The target is a glutaredoxin domain-containing protein from Mesangiospermae.

Target sequence: MDAIRRLTSDKGVVIFSKTSCCMCYTVKVLFNELGVNPMVHELDQNPEGRDIEKALMKLGCSTAVPAVYIGGTFIGSTNEVMSLHLGGYLVPLLIPYQIIV

Starting nanobody, numbered sequentially: QVQLQESGGGLVQAGGSLRLSCAASGNSIEGYVMGWYRQAPGKEREFVAGIYRTLPFYADSVKGRFTISRDNAKNTVYLQMNSLKPEDTAVYYCAAEDIGSGVEYWGQGTQVTVSS

Co-folded model of the target and the binder:
């Protein structure tokens, strides 16, 4: 829990990901197309990755990755992100964080 | 099934403040995108402010003057309206959208009138 808070606090868009995950790639591409460069943490290449994955699963995620945070708030995984985008809500949520990097 | 009831509308002088409430019943609003919309006579309904989880977003016309918030324990959404202008005069509607199904729920509306 402290690792997630440390990595997501006061940050714009943060994605917990695995390099082997196709859905994670799709979510990263979506954010890039919307003009956002998220901070990506690849859990399969991170020494804390297993602990972070367990913490994400305890938060009630149906899968551990992708896990998307905006402004330190967990907004969901692939289904929630895509539903927010299709509903026209994702872009408004990102406006304060556009052009990050 | 979500039922929404707005309250807090009324008549206020320009430069004044009002706080609108939207009480929800039937289901928790925690997973919904909650929003405020307004409609002046003869105009289309327009978006004012929304909130998903703790993340607010606003129409340009109200940024810096209005603040949306929610209290999940009370199943209620608020709109704090400061520095009110006559052009803010409208019926204000609370709305909830289930992003998974796309189903929308609307309140009955509350009148806000800003006099000069």
């Amino acid at each position: 829990m402290d690792a997630i808070r440390r990595l997501t606090s006061d940050k714009g868009v943060v994605i917990f990901s695995k390099t082997s995950c196709c859905m994670c790639y799709t979510v990263k591409v979506l954010f890039n197309e919307l003009g956002v460069n998220p901070m990506v943490h690849e859990l399969d290449q991170n020494p804390e990755g297993r602990d972070i994955e367990k913490a994400l699963m305890k938060l009630g995620c149906s899968t551990a990755v992708p896990a998307v945070y905006i402004g330190g708030t967990f907004i969901g995984s692939t289904n929630e992100v895509m539903s927010l985008h299709l509903g026209g809500y994702l872009v408004p949520l990102l406006i304060p964080y556009q052009i990050i990097v | 099934q979500v039922q929404l009831q707005e309250s807090g509308g009324g008549l206020v002088q320009a430069g004044g403040s009002l706080r609108l409430s939207c009480a929800a019943s039937g289901n928790s609003i925690e997973g919904y995108v909650m929003g405020w919309y307004r409609q002046a006579p003869g105009k289309e309904r327009e978006f004012v402010a929304g909130i998903y989880r703790t993340l607010p977003f606003y129409a340009d016309s109200v940024k810096g003057r209005f603040t949306i918030s929610r209290d999940n324990a009370k199943n209620t959404v608020y709109l704090q309206m400061n520095s009110l202008k006559p052009e803010d005069t409208a019926v204000y509607y609370c709305a909830a959208e289930d992003i998974g199904s796309g189903v929308e729920y609307w309140g009955q509306g509350t009148q806000v009138t800003v006099s000069s």

Every structure and binding outcome here comes from computation, and nothing has been measured.

## Candidate 1

Is predicted binding better after p.Leu55Gln, or not? It's far worse than for the parent, the best design so far, which stays in place until a candidate beats it. In the binder's CDR2, Leu55 rests against target Ile70, Thr73 and Leu93. Glutamine yields no reliable complex, probably because its polar amide suits this largely hydrophobic patch poorly.

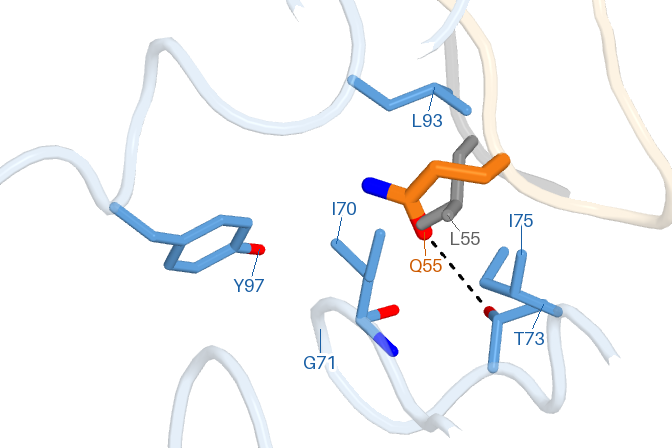
p.Leu55Gln near target Ile70, Thr73 and Leu93, with the old side chain gray, the new orange and target residues blue. These views use one predicted model apiece and draw its polar contacts as dashes; the discussion ignores those that don't recur across predictions.

## Candidate 2

Where does p.Tyr52Val + p.Leu55Val stand against the parent in predicted binding? Far behind, with no dependable pose. The binder's Tyr52, also in CDR2, hydrogen-bonds to the backbone of target Ile75 and lies against Ile75, Leu84 and Leu93. Valine cannot supply that side-chain bond, and both replacements may be too short.

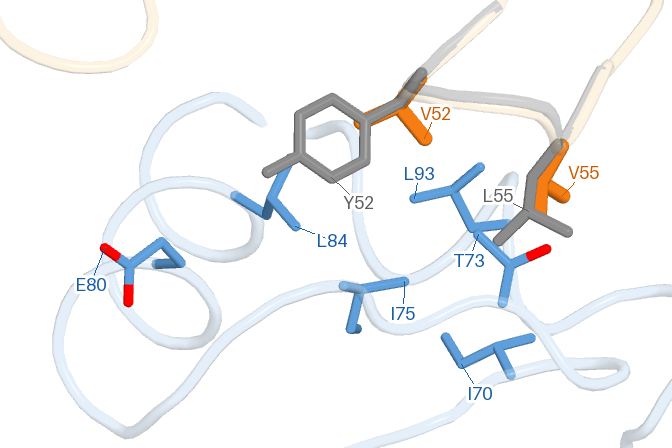
p.Tyr52Val + p.Leu55Val overlaid on the earlier pose, near target Ile70, Ile75 and Leu84.

## Candidate 3

Is the computed effect of p.Ile29Thr + p.Ser101Gly on affinity positive, negative or null? Negative. Neither position, in CDR1 and CDR3 respectively, touches the target consistently before or after. Elsewhere, binder Arg53 gains a hydrogen bond to target Ile75's backbone, while Tyr52, Leu55 and Phe57 lose contact with target Leu93, Ile70 and Pro92 respectively. The loops may have shifted.

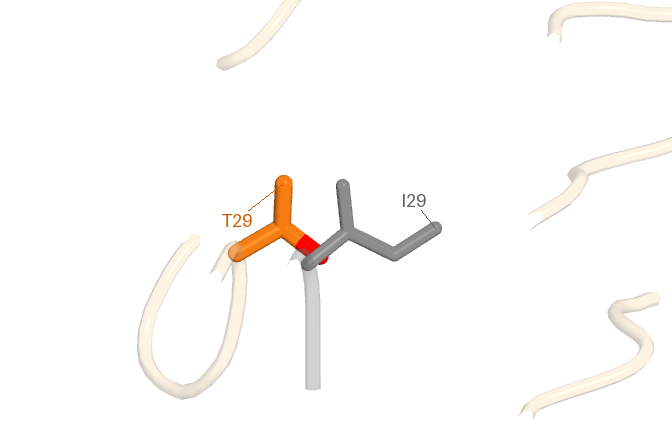
p.Ile29Thr, old binder overlaid on the new pose, with no target residue close enough to draw.

## Candidate 4

Would p.Tyr52His + p.Phe57Trp be expected to raise or lower binding? Lower it sharply, most likely, and the complex becomes uncertain. The parent's Phe57, in CDR2, sits against target Tyr89, Pro92 and Leu93. Tryptophan may crowd that spot, or the smaller histidine may fail to replace Tyr52.

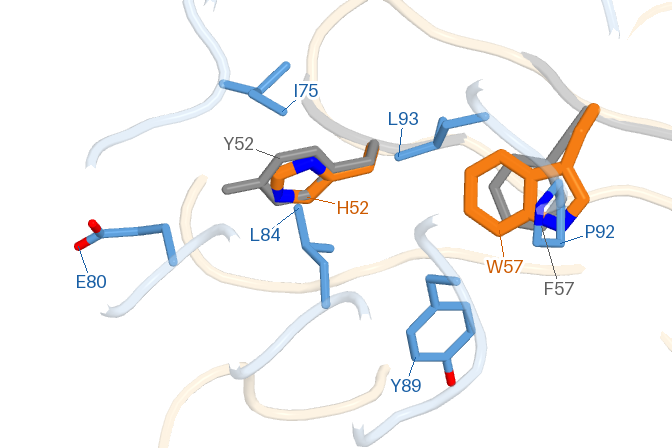
p.Tyr52His + p.Phe57Trp overlaid on the earlier pose, near target Ile75, Tyr89 and Pro92.

## Candidate 5

Does p.Ile99Tyr improve predicted binding? No, it's much worse. The binder's Ile99, in CDR3, nestles against target Ser83, Leu84 and Tyr89. With tyrosine no convincing pose emerges, so perhaps the larger ring is hard to accommodate in this parent's loop.

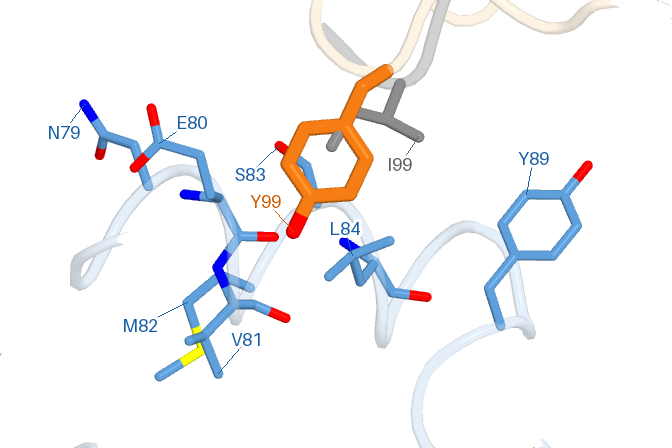
p.Ile99Tyr overlaid on the earlier pose, near target Ser83, Leu84 and Tyr89.

## Candidate 6

Where does p.Val33Thr + p.Ile99Arg fall in modelled binding? Far behind the parent, without a trustworthy pose. Binder Val33, in CDR1, and Ile99 both touch target Tyr89. Putting a hydroxyl and a charge in their places plausibly spoils the nonpolar packing around that ring.

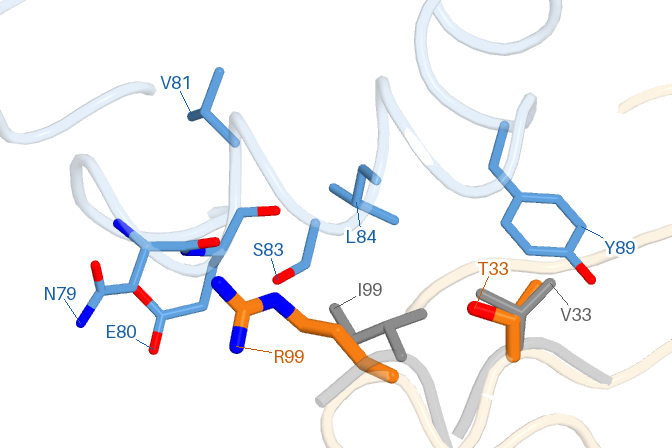
p.Val33Thr + p.Ile99Arg overlaid on the earlier pose, near target Leu84 and Tyr89.

## Candidate 7

What is the predicted effect of p.Glu104Lys on affinity? Positive, and this becomes the parent. The binder's Glu104, in CDR3, has no lasting target contact, and lysine only grazes target Tyr89. So faint a contact hardly explains the gain, though the charge reversal may contribute.

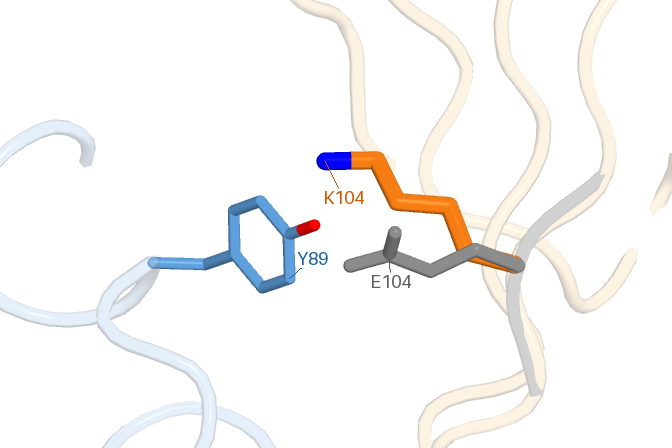
p.Glu104Lys beside target Tyr89.

## Candidate 8

Should we expect p.Tyr52Ser + p.Ile99Val to raise or lower binding? Lower it greatly, and no clear pose remains. Binder Tyr52 and Ile99 both touch target Leu84, and both shrink here. Serine keeps a hydroxyl, but probably cannot reach the target's Ile75 backbone.

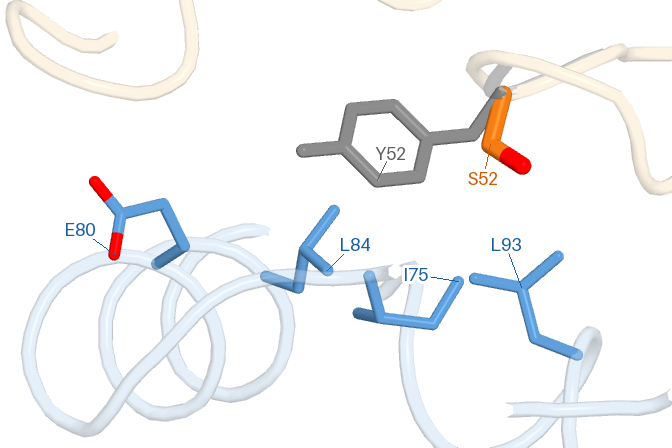
p.Tyr52Ser overlaid on the earlier pose, near target Ile75, Leu84 and Leu93.

## Candidate 9

Is computed binding better after p.Tyr52Leu + p.Phe57Asn? It's far worse, with an unresolved binding mode. The binder gives up both rings that meet target Leu93. Leucine cannot make Tyr52's hydrogen bond and asparagine offers little nonpolar surface, so either could be responsible.

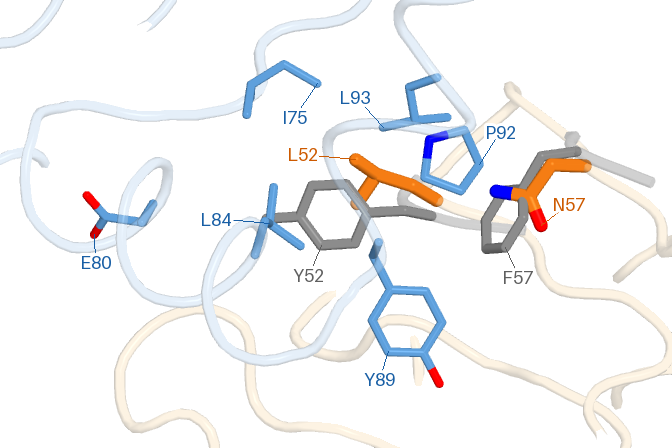
p.Tyr52Leu + p.Phe57Asn near target Ile75, Tyr89, Pro92 and Leu93.

## Candidate 10

Where does p.Tyr52Pro stand in predicted binding? Far behind the parent, and it cannot be placed reliably. Proline removes the aromatic ring and hydroxyl that engage target Ile75, and may also distort the binder's CDR2 backbone.

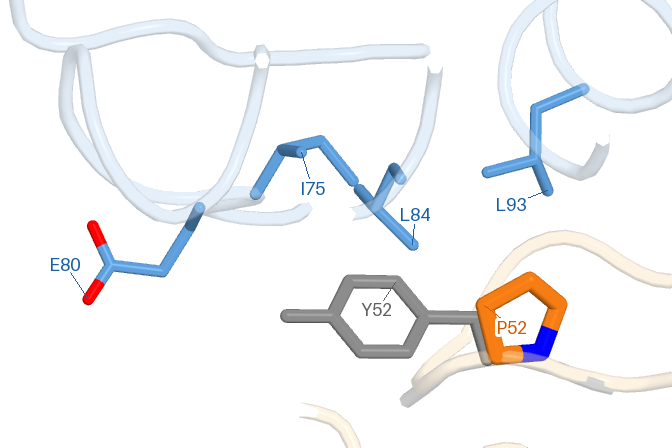
p.Tyr52Pro overlaid on the earlier pose, near target Ile75, Leu84 and Leu93.

## Candidate 11

Is the modelled effect of p.Phe57Ser on affinity positive, negative or null? Strongly negative. Where the binder's phenylalanine covers target Tyr89, Pro92 and Leu93, serine merely brushes Pro92. This mutation comes alone, which suggests that the ring's broad hydrophobic face matters.

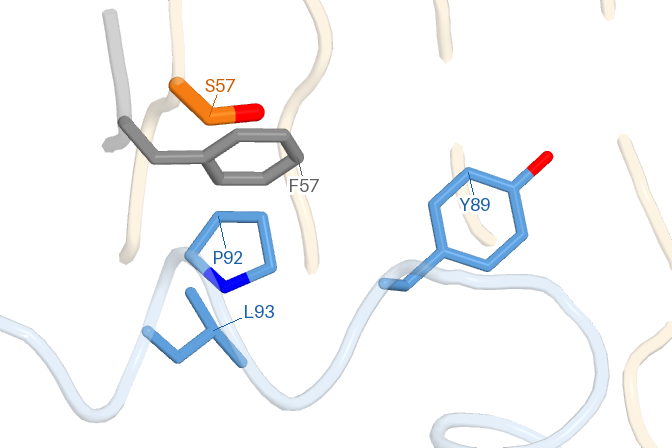
p.Phe57Ser near target Tyr89, Pro92 and Leu93.

## Candidate 12

Would p.Leu55Arg be expected to raise or lower binding? Lower it a great deal. The binder's arginine retains target Thr73 and Leu93, and reaches target Tyr97 to form a hydrogen bond. But it loses Ile70 and Ile75, both touched by leucine in this parent, and the new bond apparently cannot repay that hydrophobic packing.

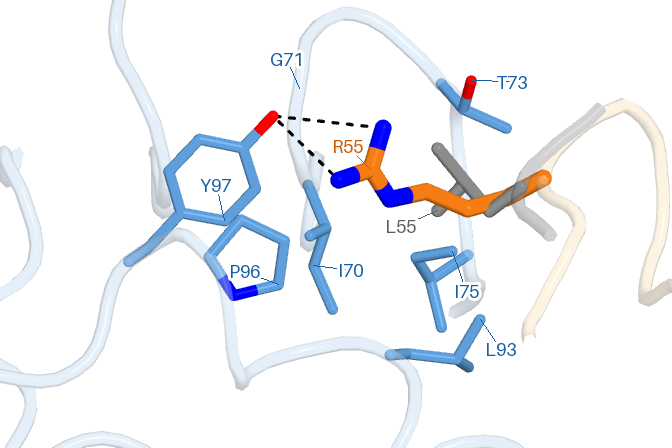
p.Leu55Arg near target Ile70, Ile75, Leu93 and Tyr97.

## Candidate 13

Is predicted binding better after p.Tyr52Thr, or not? It's much worse, with no settled pose. Threonine has a hydroxyl, but likely lacks the length to bond with target Ile75 or the surface to cover Leu84 and Leu93.

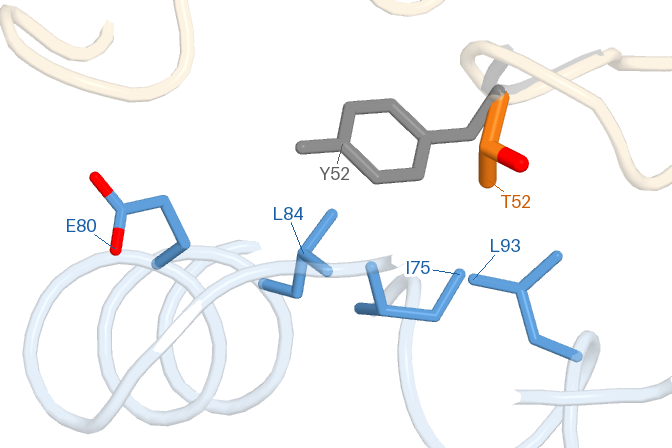
p.Tyr52Thr overlaid on the earlier pose, near target Ile75, Leu84 and Leu93.

## Candidate 14

Where does p.Thr54Arg + p.Gly100Leu stand in computed binding? Ahead of the parent, so both mutations carry forward. In CDR2, binder Thr54 hydrogen-bonds to target Thr73, which arginine scarcely touches. In CDR3, Gly100 has no stable contact, whereas leucine leans on target Asn79. The added packing may outweigh the lost bond, but neither mutation is tested alone.

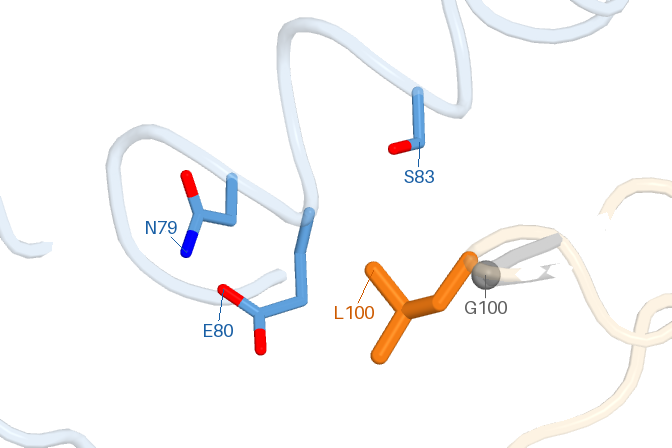
p.Gly100Leu near target Asn79, Glu80 and Ser83.

## Candidate 15

What is the predicted effect of p.Arg53Ile + p.Leu55Met on affinity? Strongly negative, leaving the pose in doubt. In this parent, binder Arg53 hydrogen-bonds to the backbone of target Phe74, which isoleucine's side chain cannot do. Methionine is hydrophobic, but may fit between target Ile70 and Leu93 less snugly than leucine.

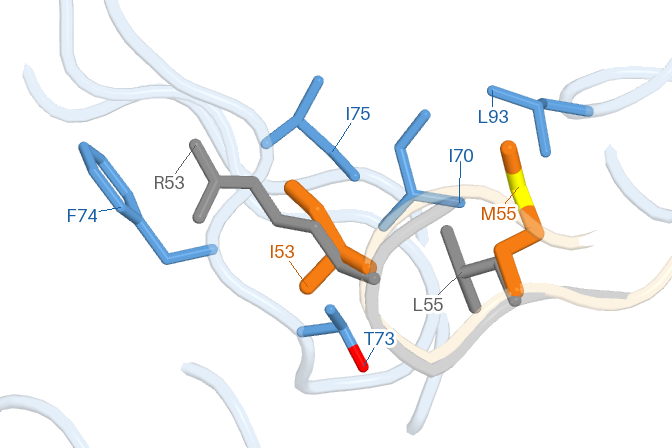
p.Arg53Ile + p.Leu55Met overlaid on the earlier pose, near target Ile70, Phe74 and Leu93.

## Candidate 16

Would p.Glu97Asp + p.Ile99Tyr be expected to raise or lower binding? Raise it, most likely, and this becomes the parent. In the binder's CDR3, Asp97 preserves glutamate's hydrogen bond and packing with target Tyr89. Tyr99 keeps isoleucine's contacts with target Glu80, Ser83 and Leu84, but leaves Tyr89.

Recall that p.Ile99Tyr alone fares badly in an earlier parent. The shorter Asp97, or the mutations inherited since, may let the ring fit, although the contacts don't settle this.

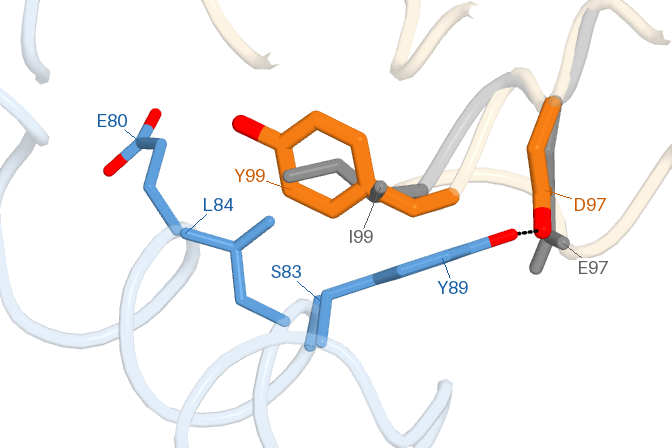
p.Glu97Asp + p.Ile99Tyr near target Glu80, Ser83, Leu84 and Tyr89.

## Candidate 17

Is predicted binding better after p.Tyr52Phe + p.Leu55Ile? No, it's worse. Binder Phe52 still lies against target Ile75, Leu84 and Leu93, but has no hydroxyl for the backbone bond. Ile55 keeps target Ile70, Thr73 and Leu93 while losing Ile75. Both mutations loosen the hold on Ile75, which may explain the decline.

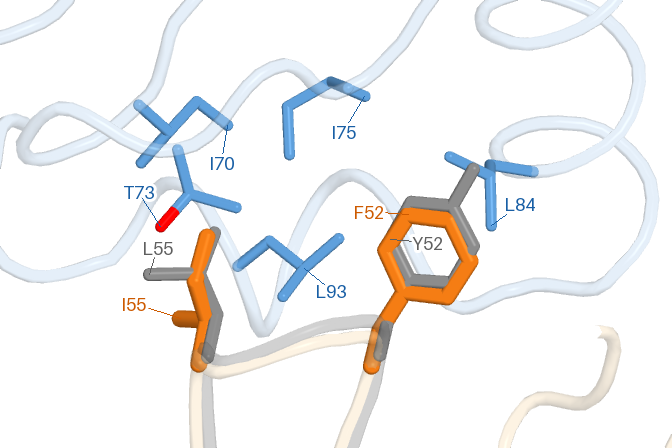
p.Tyr52Phe + p.Leu55Ile near target Ile70, Ile75, Leu84 and Leu93.

## What the predictions favor

The best design is candidate 16, carrying p.Thr54Arg + p.Glu97Asp + p.Ile99Tyr + p.Gly100Leu + p.Glu104Lys. Its interface is confidently modelled, and its predicted binding is far better than the starting nanobody's.

Final sequence: QVQLQESGGGLVQAGGSLRLSCAASGNSIEGYVMGWYRQAPGKEREFVAGIYRRLPFYADSVKGRFTISRDNAKNTVYLQMNSLKPEDTAVYYCAADDYLSGVKYWGQGTQVTVSS

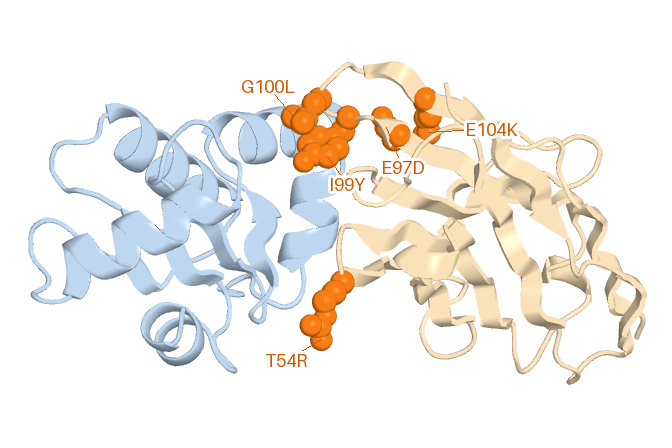
The final complex, target pale blue and binder pale orange, with side chains that differ from the start as orange spheres.

The predictions favor a CDR2 that covers the target's hydrophobic surface. Binder position 52 wants tyrosine, with its ring against target Leu84 and Leu93 and its hydrogen bond to the Ile75 backbone. Position 55 wants leucine against the strand residues Ile70, Thr73 and Ile75, and position 57 wants phenylalanine over Tyr89, Pro92 and Leu93. Binder Arg53 adds a bond to target Phe74's backbone.

On the helical side, the favored binder meets target Tyr89 with nonpolar Val33 and a hydrogen-bonding acid at 97. Tyr99 covers target Glu80, Ser83 and Leu84, with Leu100 now also against Glu80, though that tyrosine is favored only alongside other mutations. Lys104 helps for reasons that remain unclear.

Above all, the predictions argue against small replacements at binder positions 52 and 57 and polar or charged ones at 55, even when these offer a new hydrogen bond.